The target is the putative transcription initiation protein SPT4 from Entamoeba: MSIDDPLVNDDLIEQRRYRESMDPVIPSNFNTLRCCKICGLIKSQEQFQRDGCDNCKRYFDNWEDYVSSNFTGMLSLLRPDRSFIGKVLGMKDTYVCGLYAASCEDSVSPEIESTATVNDIQVFCLRK

The starting design is a 64-residue minibinder: MKKESKRLQYLLAVAALEGLVELAKSGLISEKQEDYSADVVVDKNGKIRIIISKGNKIEVYTVN

Predicted complex (target, then binder):
Amino acid sequence: MSIDDPLVNDDLIEQRRYRESMDPVIPSNFNTLRCCKICGLIKSQEQFQRDGCDNCKRYFDNWEDYVSSNFTGMLSLLRPDRSFIGKVLGMKDTYVCGLYAASCEDSVSPEIESTATVNDIQVFCLRK
Amino acid sequence: MKKESKRLQYLLAVAALEGLVELAKSGLISEKQEDYSADVVVDKNGKIRIIISKGNKIEVYTVN
Repeated sequence: MSIDDPLVNDDLIEQRRYRESMDPVIPSNFNTLRCCKICGLIKSQEQFQRDGCDNCKRYFDNWEDYVSSNFTGMLSLLRPDRSFIGKVLGMKDTYVCGLYAASCEDSVSPEIESTATVNDIQVFCLRK
Repeated sequence: MKKESKRLQYLLAVAALEGLVELAKSGLISEKQEDYSADVVVDKNGKIRIIISKGNKIEVYTVN
């Protein structure tokens, strides 16, 4: 069997894709912690300003409409789509590895709720 | 006092997430590409629970 087996290259590609999916989103600044009201992801305000929410930016353009400082609890979720907590909360399989808020007292606009419904998104801050 | 508790939650949650990621990248938890995942819950008192998910099975570990 030749050592030049193309399966070796495919394995490296799969490992790179796997590792990229496991790249965590880590808050950069404790003093400005915010959460996304839609998915629960916790980042600093600076990170939300620069990048939006890593999970929700494809559906919602303006971070100011869905970011809150008014959250409690922190969950470290390695794979939200495959975790017990993630499954119970209906998290999408595209949600990133990161820190997630357990509860948020703020709400979102009807426009955000409507967009979330059309895209089969369970809105975190509306969950009790 | 509440700020100190939230800071402890933050530090523990970040450390836990970074640790889980390093374990997954190292291959020590070799089933990570399928149905395996891990979550860490840090409550307001700093109590840590680790939830291991494997398909429909879960295991819960409490850390003092």

The site has two main parts. The binder's first helix lies across a largely nonpolar surface that includes target P24, I26, F30, M74 and L99. Its first strand pairs with the target strand around M74 and S76, while further binder strands cover target S83, F84 and I85. All structures and effects on binding described here are computed by a structure prediction model, not measured in a laboratory. Each step mutates the incumbent, the best design so far.

The first step, Y10W, is predicted to destabilize the complex severely. In the binder's helix, Y10 sits among target P27, F30, L33 and M74 and hydrogen-bonds to the P27 backbone. The variant cannot be placed reliably, perhaps because tryptophan is larger and lacks the hydroxyl.

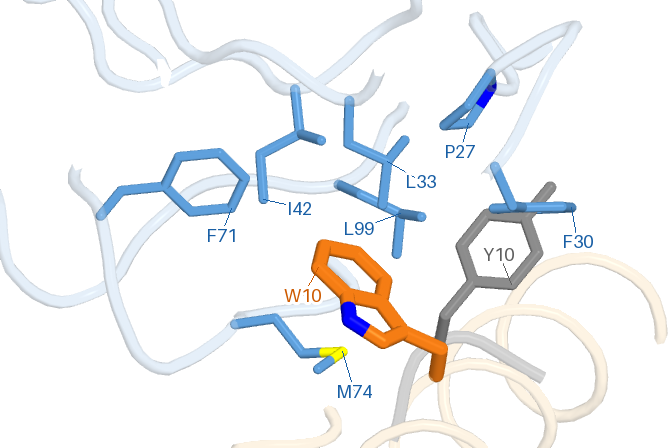
Y10W near target P27, F30, L33 and M74, with the old side chain gray, the new one orange and target residues blue. Each close-up shows one of several predicted models, with close polar atoms joined by dashes; only those that persist from model to model count as bonds in the text.

With V42W, in the first strand, predicted binding is much weaker. Binder V42 pairs backbone to backbone with target M74, whereas the mutant has no dependable binding mode. Tryptophan has the same backbone groups, so its bulk or the loss of strand-favoring valine is the likelier cause.

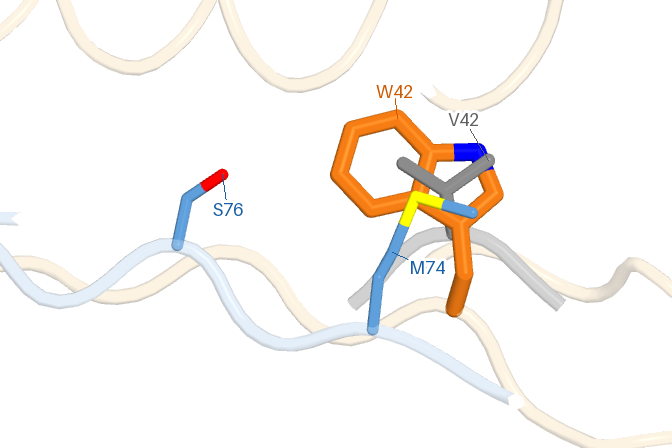
V42W beside target M74 and S76.

Next, L17T sends computed binding sharply down. This helix leucine touches target P24, I26, S76, C97, G98 and L99. Shorter and more polar, threonine probably cannot fill that hydrophobic hollow, and no convincing complex emerges.

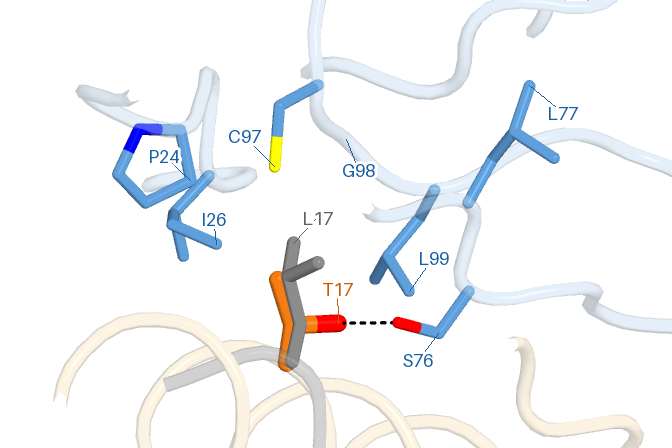
L17T among target P24, I26, S76 and L99.

Together, E34M, D35N, S53D and I58P make the modelled interaction far weaker. In the incumbent, the loop backbone at E34 bonds to target R82, which binder D35 only grazes. On the binder's strands, S53 bonds to the backbone of target F84, and I58 rests against that residue. Proline could disrupt its strand, but the variant's placement is uncertain and no mutation can be singled out.

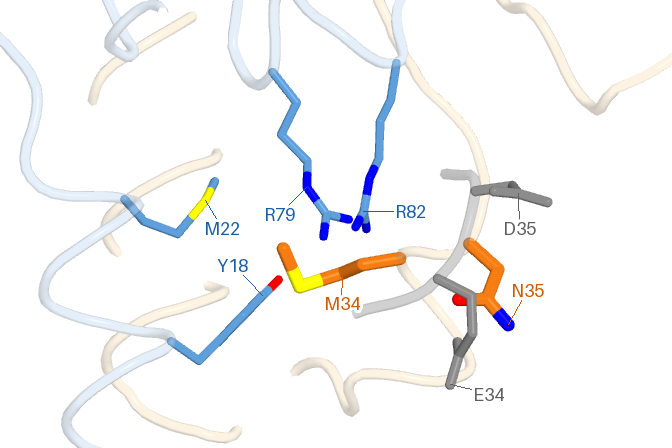
E34M and D35N, overlaid on the earlier design's pose, near target Y18, R79 and R82.

The pair K32P and S37T is predicted to stabilize the complex. Loop position 32 still touches target Y18, and strand position 37 still meets target R79, R82 and S83, although its hydrogen bond to the R79 backbone disappears. Nearby backbone bonds and the salt bridge from binder K25 to target D23 also go, so the contacts do not explain the gain. Proline may stiffen the loop, and threonine may suit the strand. Both are carried forward.

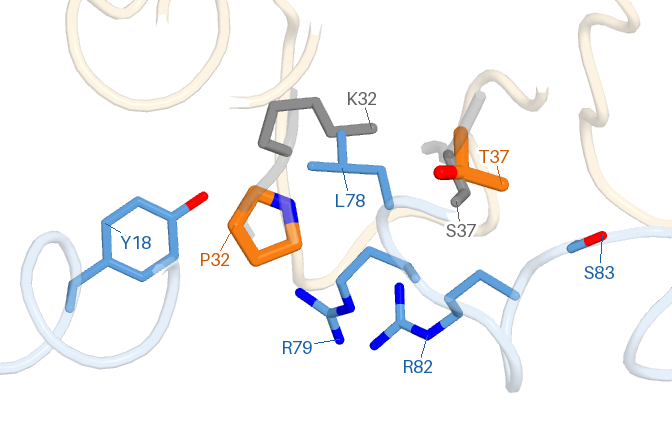
K32P and S37T with target Y18, R79, R82 and S83.

R7M is expected to hurt greatly. The helix arginine lies against target F30, and with methionine the binder finds no reliable position. An attraction between the positive charge and the aromatic ring may be what is missing.

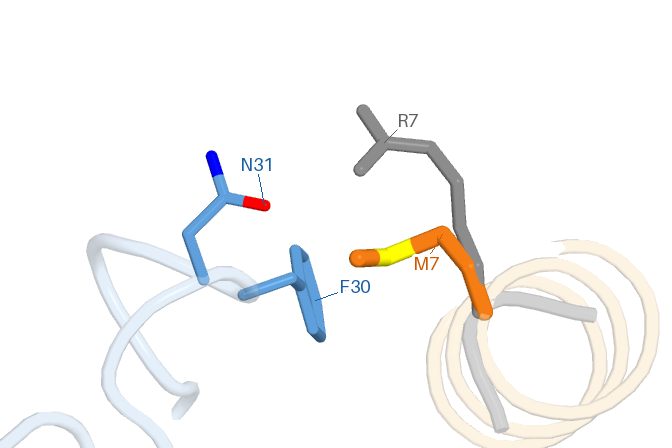
R7M beside target F30 and N31.

After V40R, computed binding goes far down. Binder V40 pairs with the backbone of target S76. A long, charged side chain plausibly disturbs this strand junction, though the variant's arrangement is too uncertain to tell.

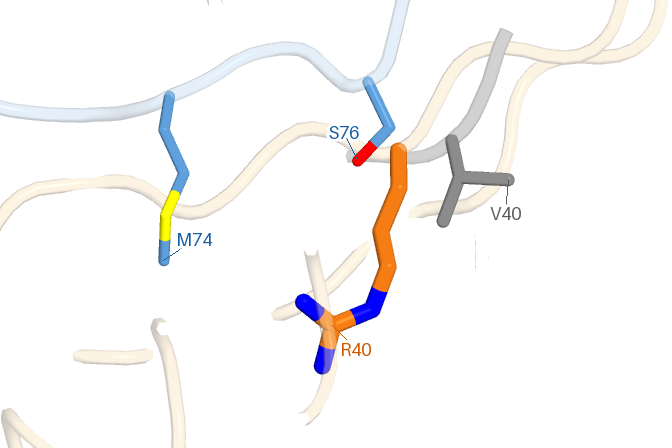
V40R near target M74 and S76.

Y36E, in the first strand, makes predicted binding stronger and enters the incumbent. The tyrosine had no steady target contact. The glutamate's backbone bonds to target R79, and binder T37 regains its bond to the R79 backbone. A negative charge may also suit the neighborhood of target R79 and R82, although it forms no salt bridge.

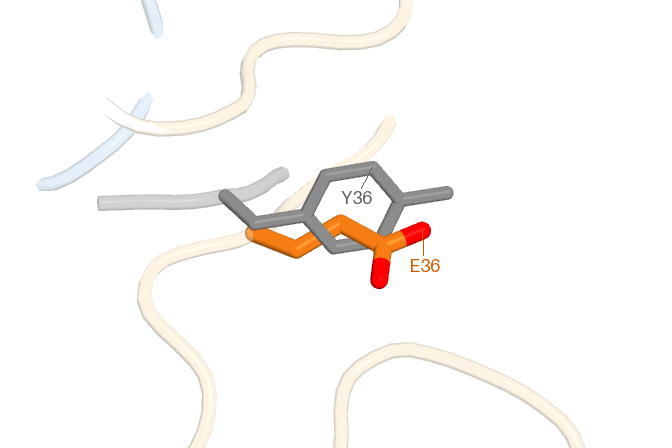
Y36E, with no target residue close enough to draw.

Combining L17Y, E31S, D35T and D39S is predicted to destabilize the complex greatly. Binder loop residues E31 and D35 hardly reach the target, but L17 fills the hydrophobic hollow, and D39 touches target L77 and bonds to target S83. Crowding by tyrosine or loss of that bond could explain why no clear binding mode remains.

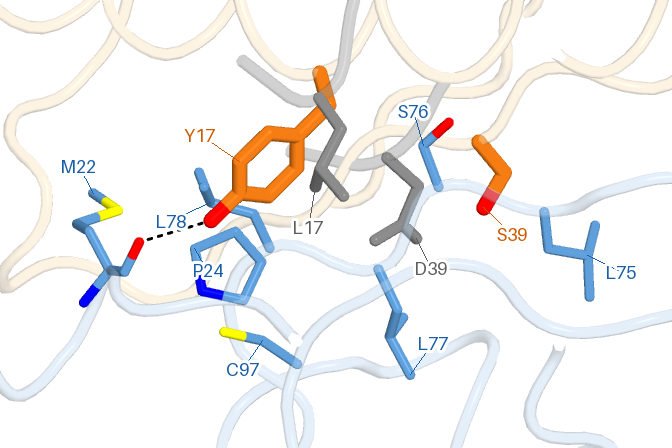
L17Y and D39S with target P24, S76, L77 and C97.

With E36F, the modelled interaction gets weaker. The backbone bond to target R79 survives, while the binder's helix gains contacts with target M22 and M74 and loses the one from its K3 to target F30. Glutamate now outperforms both aromatic residues tried here, suggesting that charge or polarity matters beyond the backbone bond.

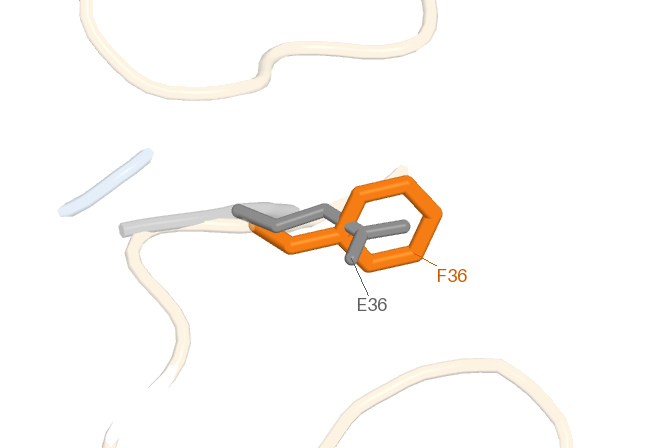
E36F, with no target residue within drawing range.

The set R7Y, L20F, K25L and D39S leaves predicted binding much weaker. In the incumbent's helix, R7 meets target F30, L20 meets target L78, and K25 again forms its salt bridge with target D23. All are replaced, along with the aspartate that bonds to target S83. The variant has no trustworthy placement, and the causes cannot be separated.

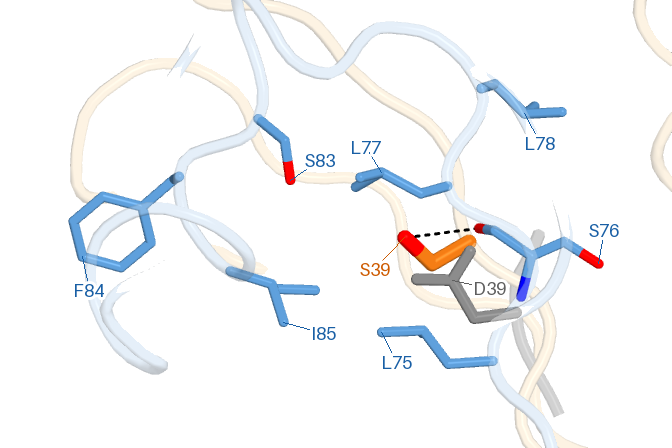
D39S near target L77, S83 and I85.

When K3R, K25R, S30A and E31D are made together, computed binding goes up, and all four are kept. In the helix, R25 trades the salt bridge with target D23 for a bond to the backbone of target M22, while position 3 loses steady contact with target F30. In the loop, A30 gives up hydrogen bonds to target Y18 and R79, and D31 stays peripheral. New nonpolar contacts may outweigh these losses: binder A13, V21 and I29 now meet target M74, M22 and L78, respectively.

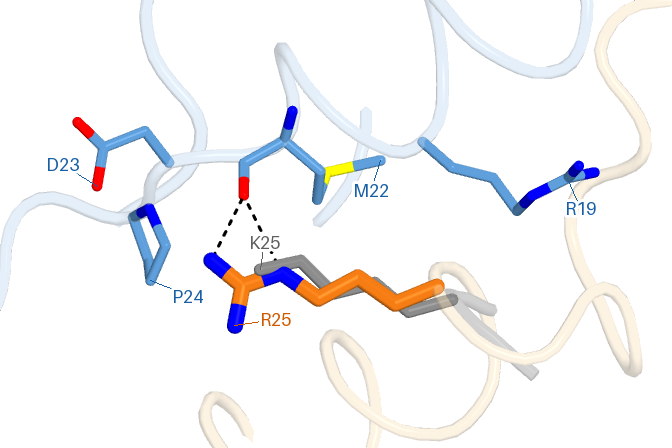
K25R beside target R19, M22, D23 and P24.

A30I with A38R is expected to hurt. Isoleucine packs against target Y18, L78 and R79, which alanine only brushed, but binder I29 loses target L78. On the strand, R38 makes as little contact as the alanine did. Its charge may be poorly accommodated, or the larger loop residue may displace its neighbor.

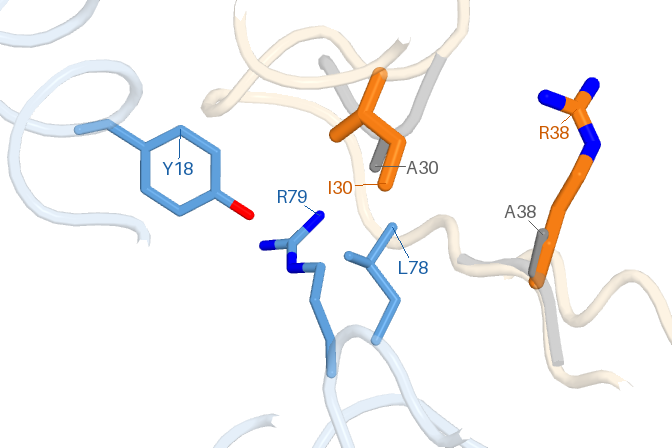
A30I and A38R with target Y18, L78 and R79.

G46L, in the second strand, makes the modelled interaction stronger and is retained. Neither residue steadily touches the target, so contacts offer no explanation. Replacing a flexible glycine may steady the binder's own fold.

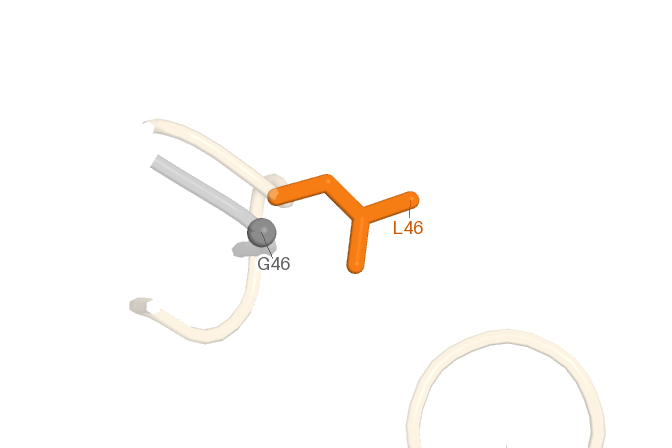
G46L, with no target residue near enough to show.

With A13L, R25M, S53T and I58V, computed binding drops steeply. Binder L13 adds contact with target L75 but loses the backbone bond to target S76, and M25 lets go of target M22. Binder T53 and V58 still engage target F84, though position 53 leaves target S83. Binder R3, which in the incumbent now reaches target F30 and N31, loses both. One possibility is that the bulkier residue at 13 shifts the helix.

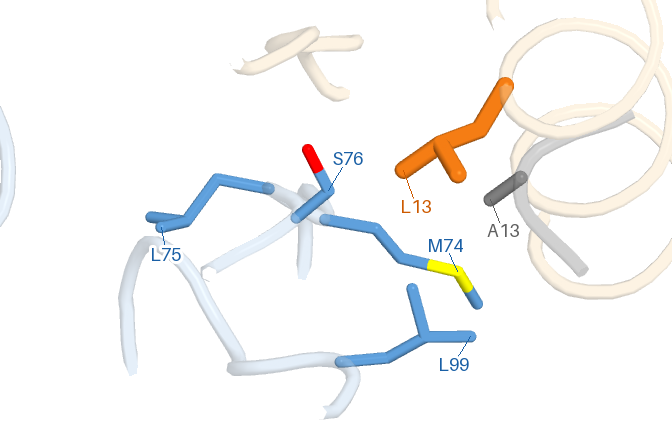
A13L among target M74, L75, S76 and L99.

K6E and A24I together are predicted to destabilize the complex severely. Binder K6 lies against target F30, F71 and M74 and bonds to the F71 backbone, whereas glutamate holds none of these contacts. Further along the helix, I24 keeps target M22, loses target L78 and gains a backbone bond to target R19. Binder Y10 also loses its bond to target P27. Charge reversal may unseat the helix, but its effect is not isolated.

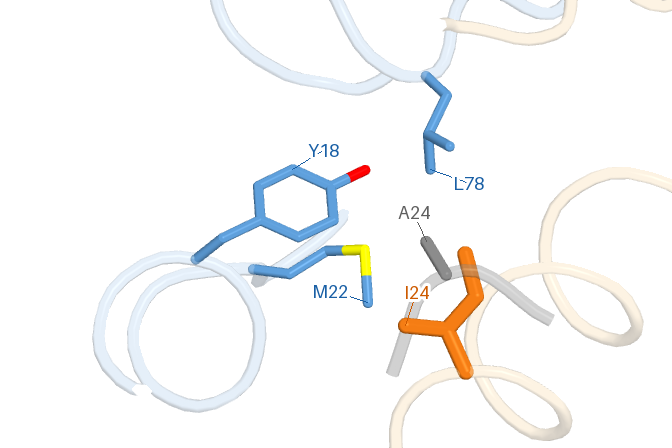
A24I near target Y18, M22 and L78.

The best design carries K3R, K25R, S30A, E31D, K32P, Y36E, S37T and G46L. Its interface is confidently modelled, and its predicted binding is much stronger than that of the starting design: MKRESKRLQYLLAVAALEGLVELARSGLIADPQEDETADVVVDKNLKIRIIISKGNKIEVYTVN

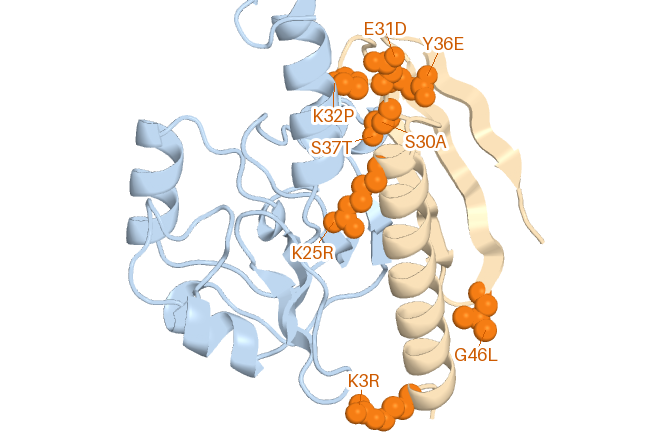
The final complex, with the target pale blue, the binder pale orange and side chains that differ from the start as orange spheres.

For this target, the predictions favor a helix with closely fitting side chains: tyrosine at 10 to bond with target P27, leucine at 17 against target P24 and I26, and arginine at 7 against target F30. Lysine at 6 and a small residue at 13 also appear preferable, on the less direct evidence of combined mutations.

They also favor a strand that pairs with target S76 and M74 through valines at 40 and 42, with glutamate at 36. Binder D39 and S53 supply hydrogen bonds to target S83 and F84, though neither is tested alone. Away from the interface, leucine is preferred to glycine at 46. The substitutions to avoid are tryptophan at 10 or 42, threonine at 17, methionine at 7, arginine at 40 and aromatic residues at 36. The predicted gains come from changes around the edges of the interface or beyond it, with the central side chains left intact.